Target, a UbiC transcription regulator-associated domain-containing protein from Tenacibaculum: MKRQEIVEQPLFSKKCGHACLSMITGEDIIVIARKLQNYNELSLEKEIMWYLKDKGYNVKMVTKFEMSSDEIPNNSIVRIEDINENGHFVLKQNDVFKDPNIGIVKSYISRKRFTHYLELEL

Starting antibody Fv, with heavy (HC) and light (LC) chains each numbered sequentially: VH: QVQLVQSGAEVKKPGSSVKVSCKASGYFDGFNALNWVRQAPGQGLEWIGQIRPVSGRTNYNAKFQGRVTITVDKSTTTAYMELSSLRSEDTAVYFCAGPYQEFGDDANTYWGQGTTVTVSS VL: DIQMTQSPSSLSASVGDRVTITCKASQDILDSVAWYQQKPGKAPKFLIYYDGNKSWGVPDRFSGSGSGTDFTLTISSLQPEDFATYFCQQFLHKPRTFGQGTKLEIK

Backbone model:
């Protein structure tokens, strides 16, 4: 169930994880950054998953390099990796990806790959 | 290789319209936005507006509201800026610019080469 | 609209000099500043964003600093290829606004 519009990260920031959390919890990005004491890139396990568990969400992390988009369940925070192994976080809901940097996309190009997702019970 | 390539120079009469194109190579949906910025001769840079290529959402500088239309054609990975009711003060070089951040540390704003628009009687 | 005011408007310096260009925002923009270099007849080149982050390929002699309303671009040892006009830009609010530019000329 969608309670929030897409939340965009600040331009040139590394707050894609904060934006994904904001879309789930409804909290402002800066509030999340202050609570996590991290205004830069978030880790999926140590920060994002922990934050959601602390908020009472049931979450399951799946690690599988080279998965297809169809394998990823809705209501998941998804890690996408570029050719240089740099990561970006997006939220999959309603069979689309809510990307805090570029908006709602249906797919990513072949130079991007999914590596992890954190499935939520919503 | 991400690149922005613009259409060629235009000479226009007052009261007419101009439509400048900006064709992107690389991952078009990877741009945060495509911005239009102009520079009159000997002057600084002035932001006209932007479009987000994925959603099609636009934002315009109020100075140009009502005279500017920014669009994208996803099938050709091309953005367009149309400025109507041209005046001599619209003579400028028009640039498209796209903020683009790799997932890692590297951010860049790619700029088109510019399109000279001359408005003269 | 947020006004960006650069100082100086022009500057003459010699190769090897340390050059400092300042930019003042009319309102608090946090750290949301970008710096561009523009050579005659060319598009601007993105140099620095936020508090000193460099775009790809920007030489180490370029640095940025500041927060709130006062921002500085420094070139630690001026090279012949640094002869250009430099602009600051705020990107916190829309419309995006640029400083009027600082023309750096070689003596």
């Amino acid at each position: 169930m969608k309670r929030q519009e897409i939340v965009e990260q600040p331009l040139f920031s590394k707050k894609c994880g904060h934006a994904c959390l904001s879309m789930i919890t409804g909290e402002d990005i800066i509030v999340i950054a202050r609570k996590l004491q991290n205004y830069n890139e978030l880790s999926l396990e140590k920060e994002i998953m922990w934050y959601l568990k602390d908020k009472g969400y049931n979450v399951k992390m799946v690690t599988k390099f080279e998965m297809s988009s169809d394998e990823i369940p809705n209501n998941s925070i998804v890690r996408i990796e570029d050719i240089n192994e740099n990561g970006h976080f997006v939220l999959k809901q309603n069979d689309v990806f809510k990307d805090p940097n570029i908006g709602i996309v249906k797919s990513y190009i072949s130079r991007k790959r999914f590596t992890h997702y954190l499935e939520l019970e919503l | 290789q991400v690149q922005l390539v613009q259409s060629g120079a235009e000479v226009k009469k007052p009261g007419s319209s101009v439509k400048v194109s900006c064709k992107a190579s690389g991952y078009f949906d990877g741009f945060n936005a495509l911005n239009w910025v102009r520079q009159a001769p000997g002057q600084g840079l002035e932001w006209i507006g932007q479009i987000r290529p994925v959603s099609g959402r636009t934002n315009y500088n109020a100075k140009f509201q009502g005279r500017v239309t920014i669009t994208v054609d996803k099938s050709t990975t091309t953005a367009y800026m149309e400025l109507s009711s041209l005046r001599s003060e619209d003579t400028a070089v028009y640039f498209c610019a796209g903020p683009y951040q790799e997932f890692g540390d590297d951010a860049n704003t790619y700029w088109g080469q510019g399109t000279t628009v001359t408005v003269s009687s | 609209d947020i006004q960006m005011t650069q100082s100086p408007s022009s500057l003459s310096a010699s190769v090897g000099d340390r050059v400092t260009i300042t930019c003042k925002a009319s309102q608090d923009i946090l750290d949301s500043v970008a710096w561009y270099q523009q050579k005659p007849g060319k598009a601007p080149k993105f140099l620095i964003y936020y508090d000193g982050n460099k775009s790809w390929g920007v030489p180490d002699r370029f640095s940025g600093s500041g927060s709130g309303t006062d921002f500085t671009l420094t070139i630690s040892s001026l090279q012949p290829e640094d002869f250009a006009t430099y602009f600051c830009q705020q990107f916190l609010h829309k419309p995006r606004t640029f400083g009027q530019g600082t023309k750096l000329e070689i003596k």

All structures and binding effects here were computed, not measured.

The first mutant had methionine in place of HC Asn32, tryptophan in place of HC Tyr100 and threonine in place of HC Asp105, and was disfavored by the calculation. Asn32 had hydrogen-bonded to the backbone of target Asn101, and Asp105 had formed a salt bridge with target Lys14. Losing those polar groups may have hurt, but the mutant could not be placed reliably, so the starting antibody remained the working design.

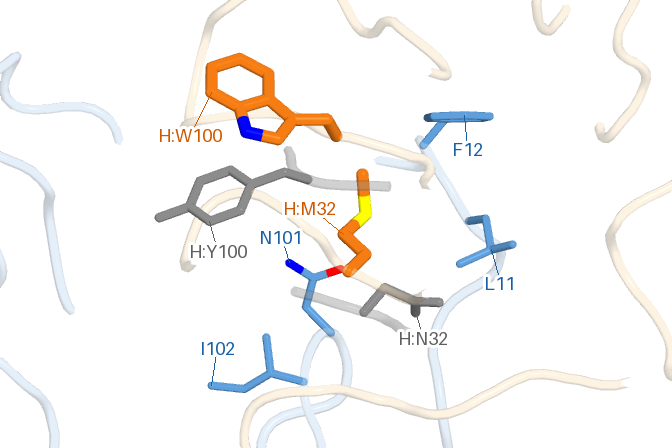
Methionine at HC 32 and tryptophan at HC 100 near target Leu11, Phe12 and Asn101, with old side chains gray, new ones orange and target residues blue. These views use one predicted model apiece and draw its polar contacts as dashes; the discussion ignores those that don't recur across predictions.

The calculation strongly favored tyrosine in place of HC Arg57, with leucine in place of both LC Phe91 and LC Arg96. In CDR-H2, Tyr57 traded a salt bridge with target Glu8 for contact with target Ile6 and Ile104, a nonpolar patch that plausibly suited a ring. Both leucines only grazed the target, while LC Leu30 and Asp31 gained contact with target Arg34 and Tyr39, respectively. All three changes were kept, though their contributions could not be separated.

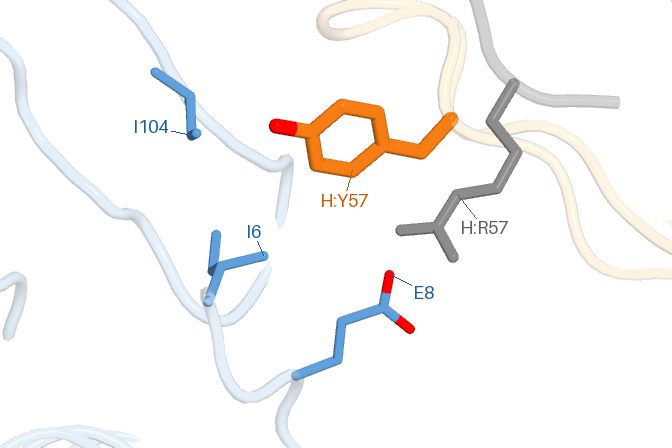
Tyrosine replacing HC Arg57 beside target Ile6, Glu8 and Ile104.

Lysine in place of HC Arg52, together with isoleucine in place of LC Leu92, was favored. Lys52 preserved the salt bridge to target Glu8 and the hydrogen bond to the target's Asn101 backbone, and added contact with Ile102. In CDR-L3, Leu92 had merely brushed target Pro10, whereas Ile92 lay against target Ile29 and Ile30. Extra nonpolar contact probably helped, and this became the working design.

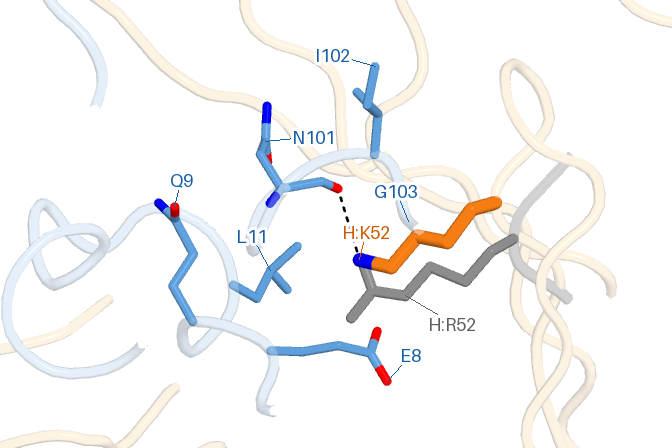
Lysine replacing HC Arg52 near target Glu8, Asn101 and Ile102.

Next came valine in place of LC Ser32 and leucine in place of LC Ile92, a pair the calculation strongly disfavored. Val32 rested against target Pro10, but Leu92 lost target Ile29 and Ile30, and neighboring LC His93 lost its hydrogen bond to target Asp28. Side-chain shape at 92 may therefore matter, although the valine could share the blame.

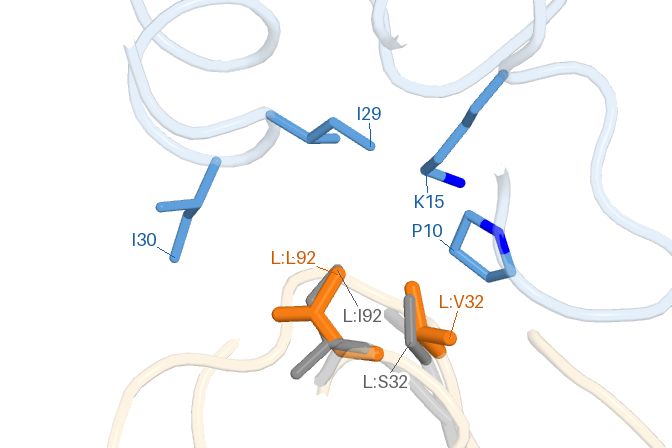
Leucine at LC 92 and valine at LC 32 near target Pro10, Ile29 and Ile30.

With valine in place of HC Ala107 and asparagine in place of HC Thr109, the calculation showed no real preference. Valine met target Phe12 as alanine had, and asparagine touched it more fully than threonine. More CDR-H3 contact with this ring apparently added little, and neither change was kept.

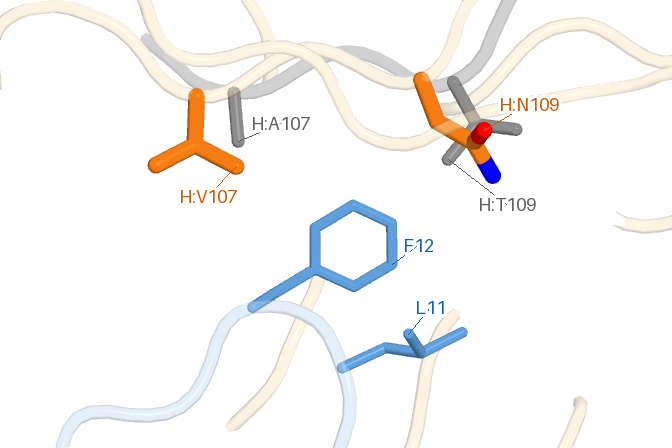
Valine at HC 107 and asparagine at HC 109 beside target Leu11 and Phe12.

Methionine in place of HC Gln101, plus phenylalanine in place of LC Leu91, was likewise neither favored nor disfavored. Methionine maintained contact with target Phe12, and phenylalanine sat more snugly against target Pro10 and Leu11. Lost CDR-L1 contacts with target Ala33 and Tyr39 may have offset that gain, and the working design stood.

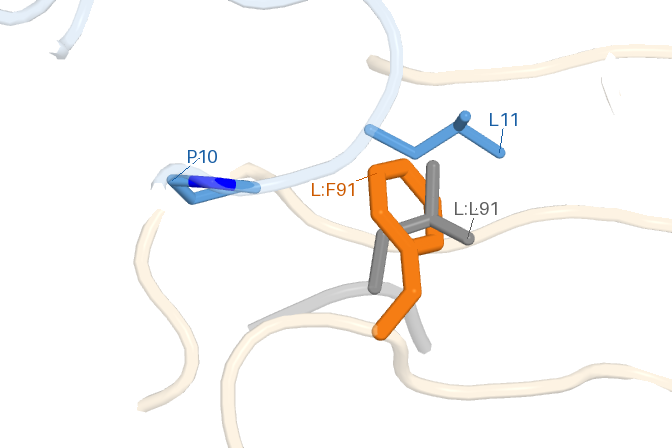
Phenylalanine replacing LC Leu91 beside target Pro10 and Leu11.

A mutant with isoleucine in place of both HC Lys52 and HC Gln101 was disfavored. Ile52 still touched target Ile102 but, lacking a charged tip, could bond with neither target Glu8 nor the Asn101 backbone. The isoleucine at HC 101 also fell away from target Phe12, so either loss could have been responsible.

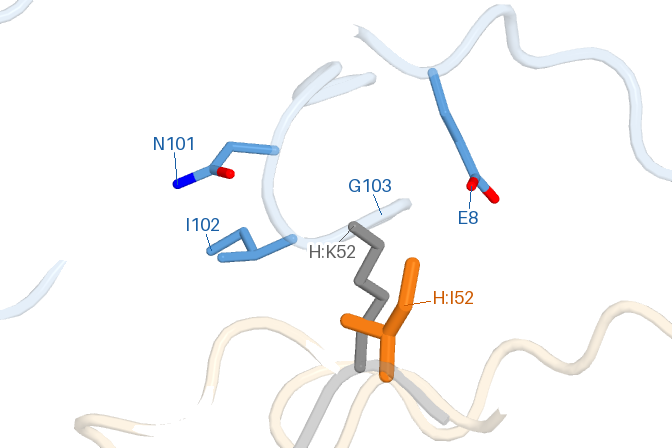
Isoleucine replacing HC Lys52 near target Glu8, Asn101 and Ile102.

The calculation strongly disfavored lysine in place of both HC Tyr57 and LC Asp31. Tyrosine had covered target Ile6, Glu8 and Ile104, while aspartate had paired with target Lys15 and touched Tyr39. Neither lysine found a lasting partner, and the antibody shifted on the target. Reversing the charge facing Lys15 probably added repulsion.

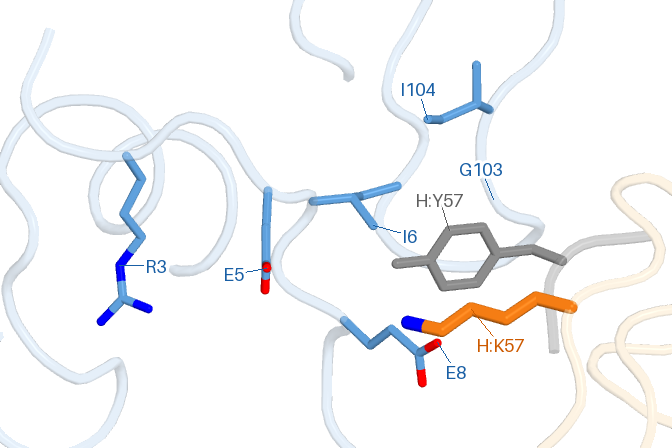
Lysine replacing HC Tyr57 near target Ile6, Glu8 and Ile104.

Tyrosine in place of HC Gln50, combined with tryptophan in place of LC Ile92, was disfavored. Tyr50 gained a hydrogen bond to target Glu8 and contact with Leu11, and Trp92 added target Pro10 to Ile29 and Ile30. However, HC Tyr57 lost target Ile6, HC Asn59 lost its bond to Glu8, and HC Glu102 approached the similarly charged target Asp82. The bulky rings may have displaced their neighbors.

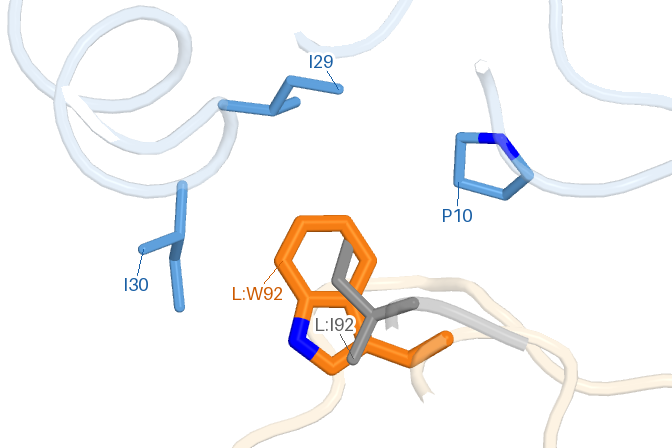
Tryptophan replacing LC Ile92 near target Pro10, Ile29 and Ile30.

Leucine in place of HC Tyr57 and asparagine in place of LC Tyr50 left the calculation essentially indifferent. Leucine retained target Ile6 and Glu8 but not Ile104. Asparagine gave up the ring's contact with target Phe12 and Ser13, and hydrogen-bonded to the backbone of Phe12 instead of Leu11. Neither ring seemed essential, but the working design kept both.

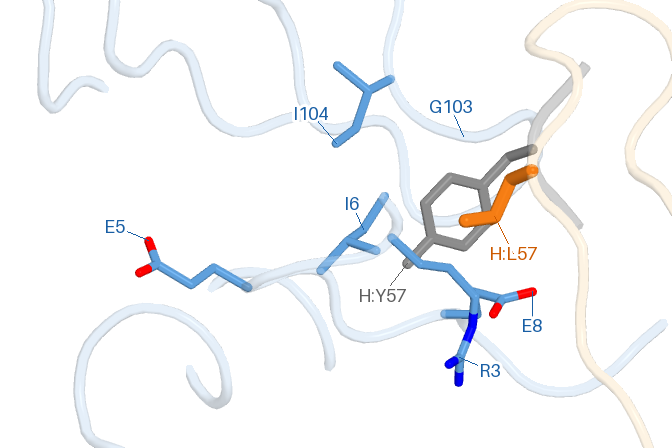
Leucine replacing HC Tyr57 near target Ile6, Glu8 and Ile104.

Another mutant carried tyrosine in place of HC Ser55, phenylalanine in place of HC Tyr100 and tryptophan in place of LC Asp31. It was strongly disfavored. Tyr55 reached target Ile102 and Val105 but lost serine's hydrogen bond to the Ile102 backbone. Trp31 kept target Tyr39 without the salt bridge to Lys15, and position 100 remained peripheral. Nonpolar bulk seemed a poor substitute for those polar links.

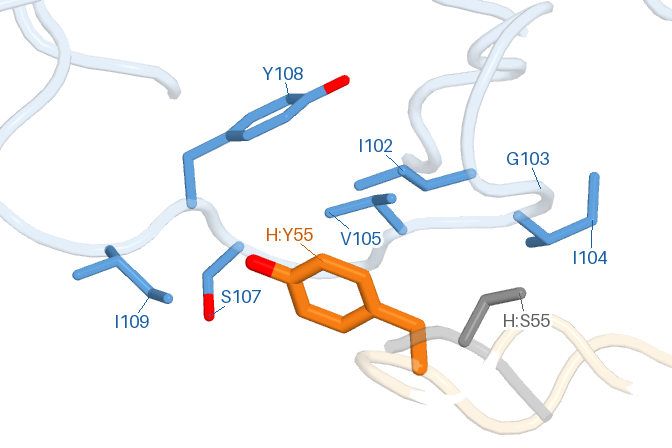
Tyrosine replacing HC Ser55 near target Ile102, Gly103 and Val105.

The calculation disfavored threonine in place of LC Tyr49 with leucine in place of LC Ile92. Threonine, in the framework, still contacted target Phe12. Leu92 held target Ile30 but lost Ile29, and the bond from LC His93 to target Asp28 vanished again. That repetition suggested isoleucine helped position its neighbor.

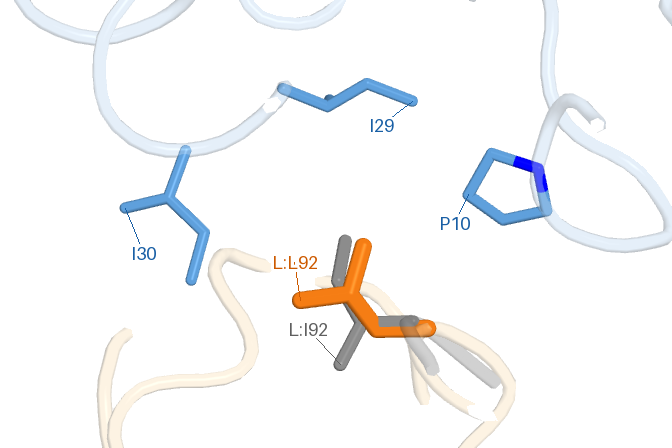
Leucine replacing LC Ile92 near target Pro10, Ile29 and Ile30.

Arginine in place of HC Ser55, valine in place of HC Ala107 and serine in place of LC Tyr49 were together strongly disfavored. Arg55 bonded to the backbone of target Ile104 instead of Ile102, while HC Lys52 and Val54 lost Ile102 and HC Tyr57 lost target Ile6. Val107 stayed against target Phe12, but Ser49 hardly reached it. The long arginine may have pried CDR-H2 away.

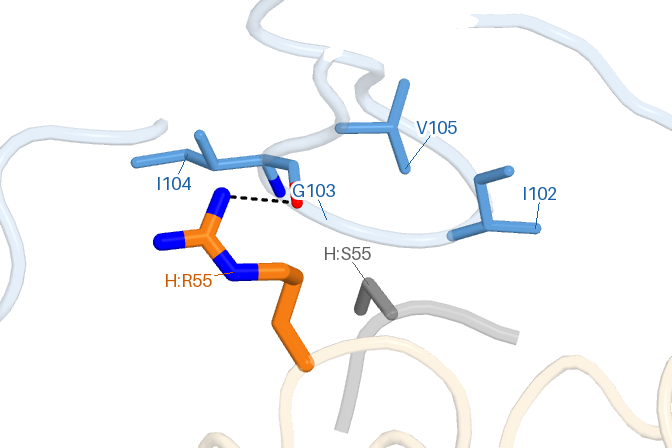
Arginine replacing HC Ser55 beside target Ile102, Gly103 and Ile104.

Pairing arginine in place of HC Ser55 with methionine in place of LC Asp31 was also strongly disfavored. Arg55 touched target Ile104 without a hydrogen bond, and the same neighboring CDR-H2 contacts disappeared, again suggesting crowding. Methionine retained neither of aspartate's target partners, Lys15 and Tyr39.

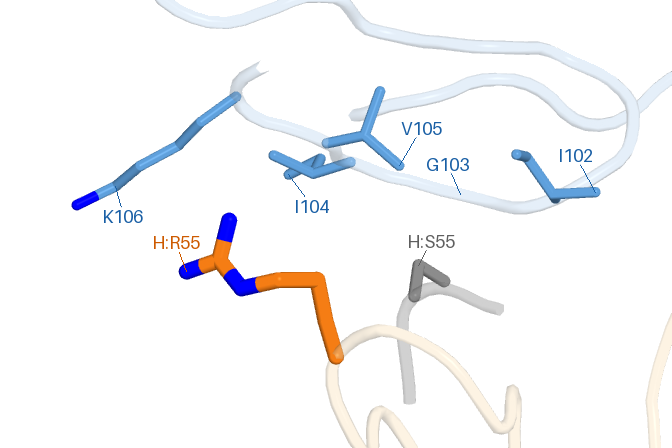
Arginine replacing HC Ser55 near target Ile102, Ile104 and Val105.

With proline in place of HC Gln50, glycine in place of HC Tyr57 and asparagine in place of LC Tyr50, the mutant was disfavored. Asn50 again bonded to the target's Phe12 backbone, as in the earlier neutral mutant, so the HC changes were the likelier cause. Neither engaged the target: glycine had no side chain to cover target Ile6 and Ile104, and HC Asn59 lost its bond to target Glu8.

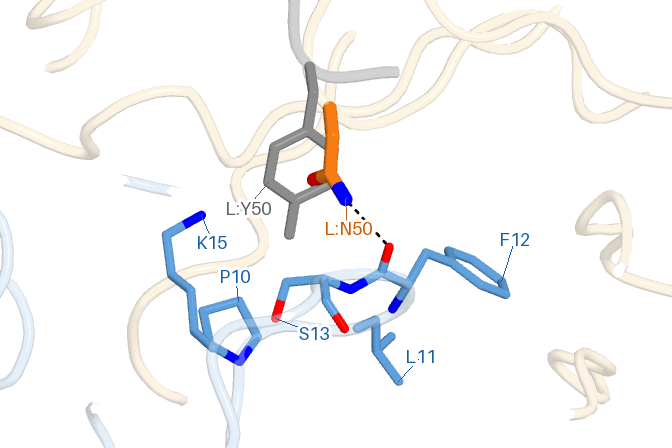
Asparagine replacing LC Tyr50 beside target Leu11, Phe12 and Ser13.

Alanine in place of HC Pro99, with arginine in place of LC His93, was favored by the calculation. Alanine preserved contact with target Leu11 and Phe12, while arginine turned the hydrogen bond with target Asp28 into a salt bridge. HC Asn59 also gained a hydrogen bond to target Arg3, and HC Gln101 one to the Phe12 backbone. Better charge pairing and a freer CDR-H3 could both have contributed, and both changes were kept.

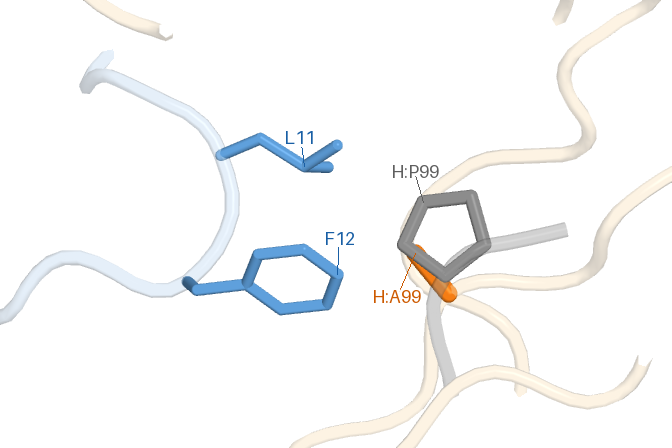
Alanine replacing HC Pro99 beside target Leu11 and Phe12.

That mutant was the best overall, strongly favored over the start and with a confidently predicted interface. It carried HC Lys52, Tyr57 and Ala99, and LC Leu91, Ile92, Arg93 and Leu96.

Final sequence: VH: QVQLVQSGAEVKKPGSSVKVSCKASGYFDGFNALNWVRQAPGQGLEWIGQIKPVSGYTNYNAKFQGRVTITVDKSTTTAYMELSSLRSEDTAVYFCAGAYQEFGDDANTYWGQGTTVTVSS VL: DIQMTQSPSSLSASVGDRVTITCKASQDILDSVAWYQQKPGKAPKFLIYYDGNKSWGVPDRFSGSGSGTDFTLTISSLQPEDFATYFCQQLIRKPLTFGQGTKLEIK

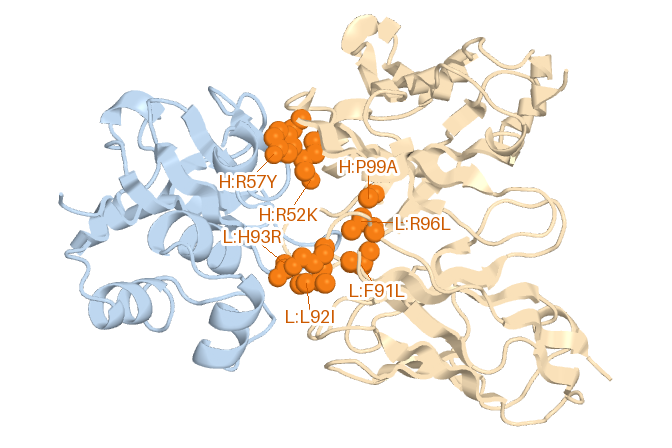
The final complex, with the target pale blue, the antibody pale orange and changed side chains as orange spheres.

Overall, the predictions favored surrounding target Leu11 and Phe12 with largely nonpolar side chains, including HC Ala99 and Ala107 and LC Phe46, Tyr50 and Leu91, with little reward for extra bulk. HC Phe103, never varied, lay against target Ile80, Gly87 and His88. Isoleucine suited LC 92 beside target Ile30, and tyrosine or leucine suited HC 57 beside target Ile6.

Around these contacts, the predictions favored complementary charges: positive at HC 52 for target Glu8, positive at LC 93 for target Asp28, and negative at LC 31 for target Lys15. They also favored a small hydrogen-bonding residue at HC 55 against the target's Ile102 backbone. Since changes always came in groups, the warnings are inferences: avoid large side chains at HC 55, lysine or glycine at HC 57, leucine at LC 92, and losing the charge at HC 52 or LC 31.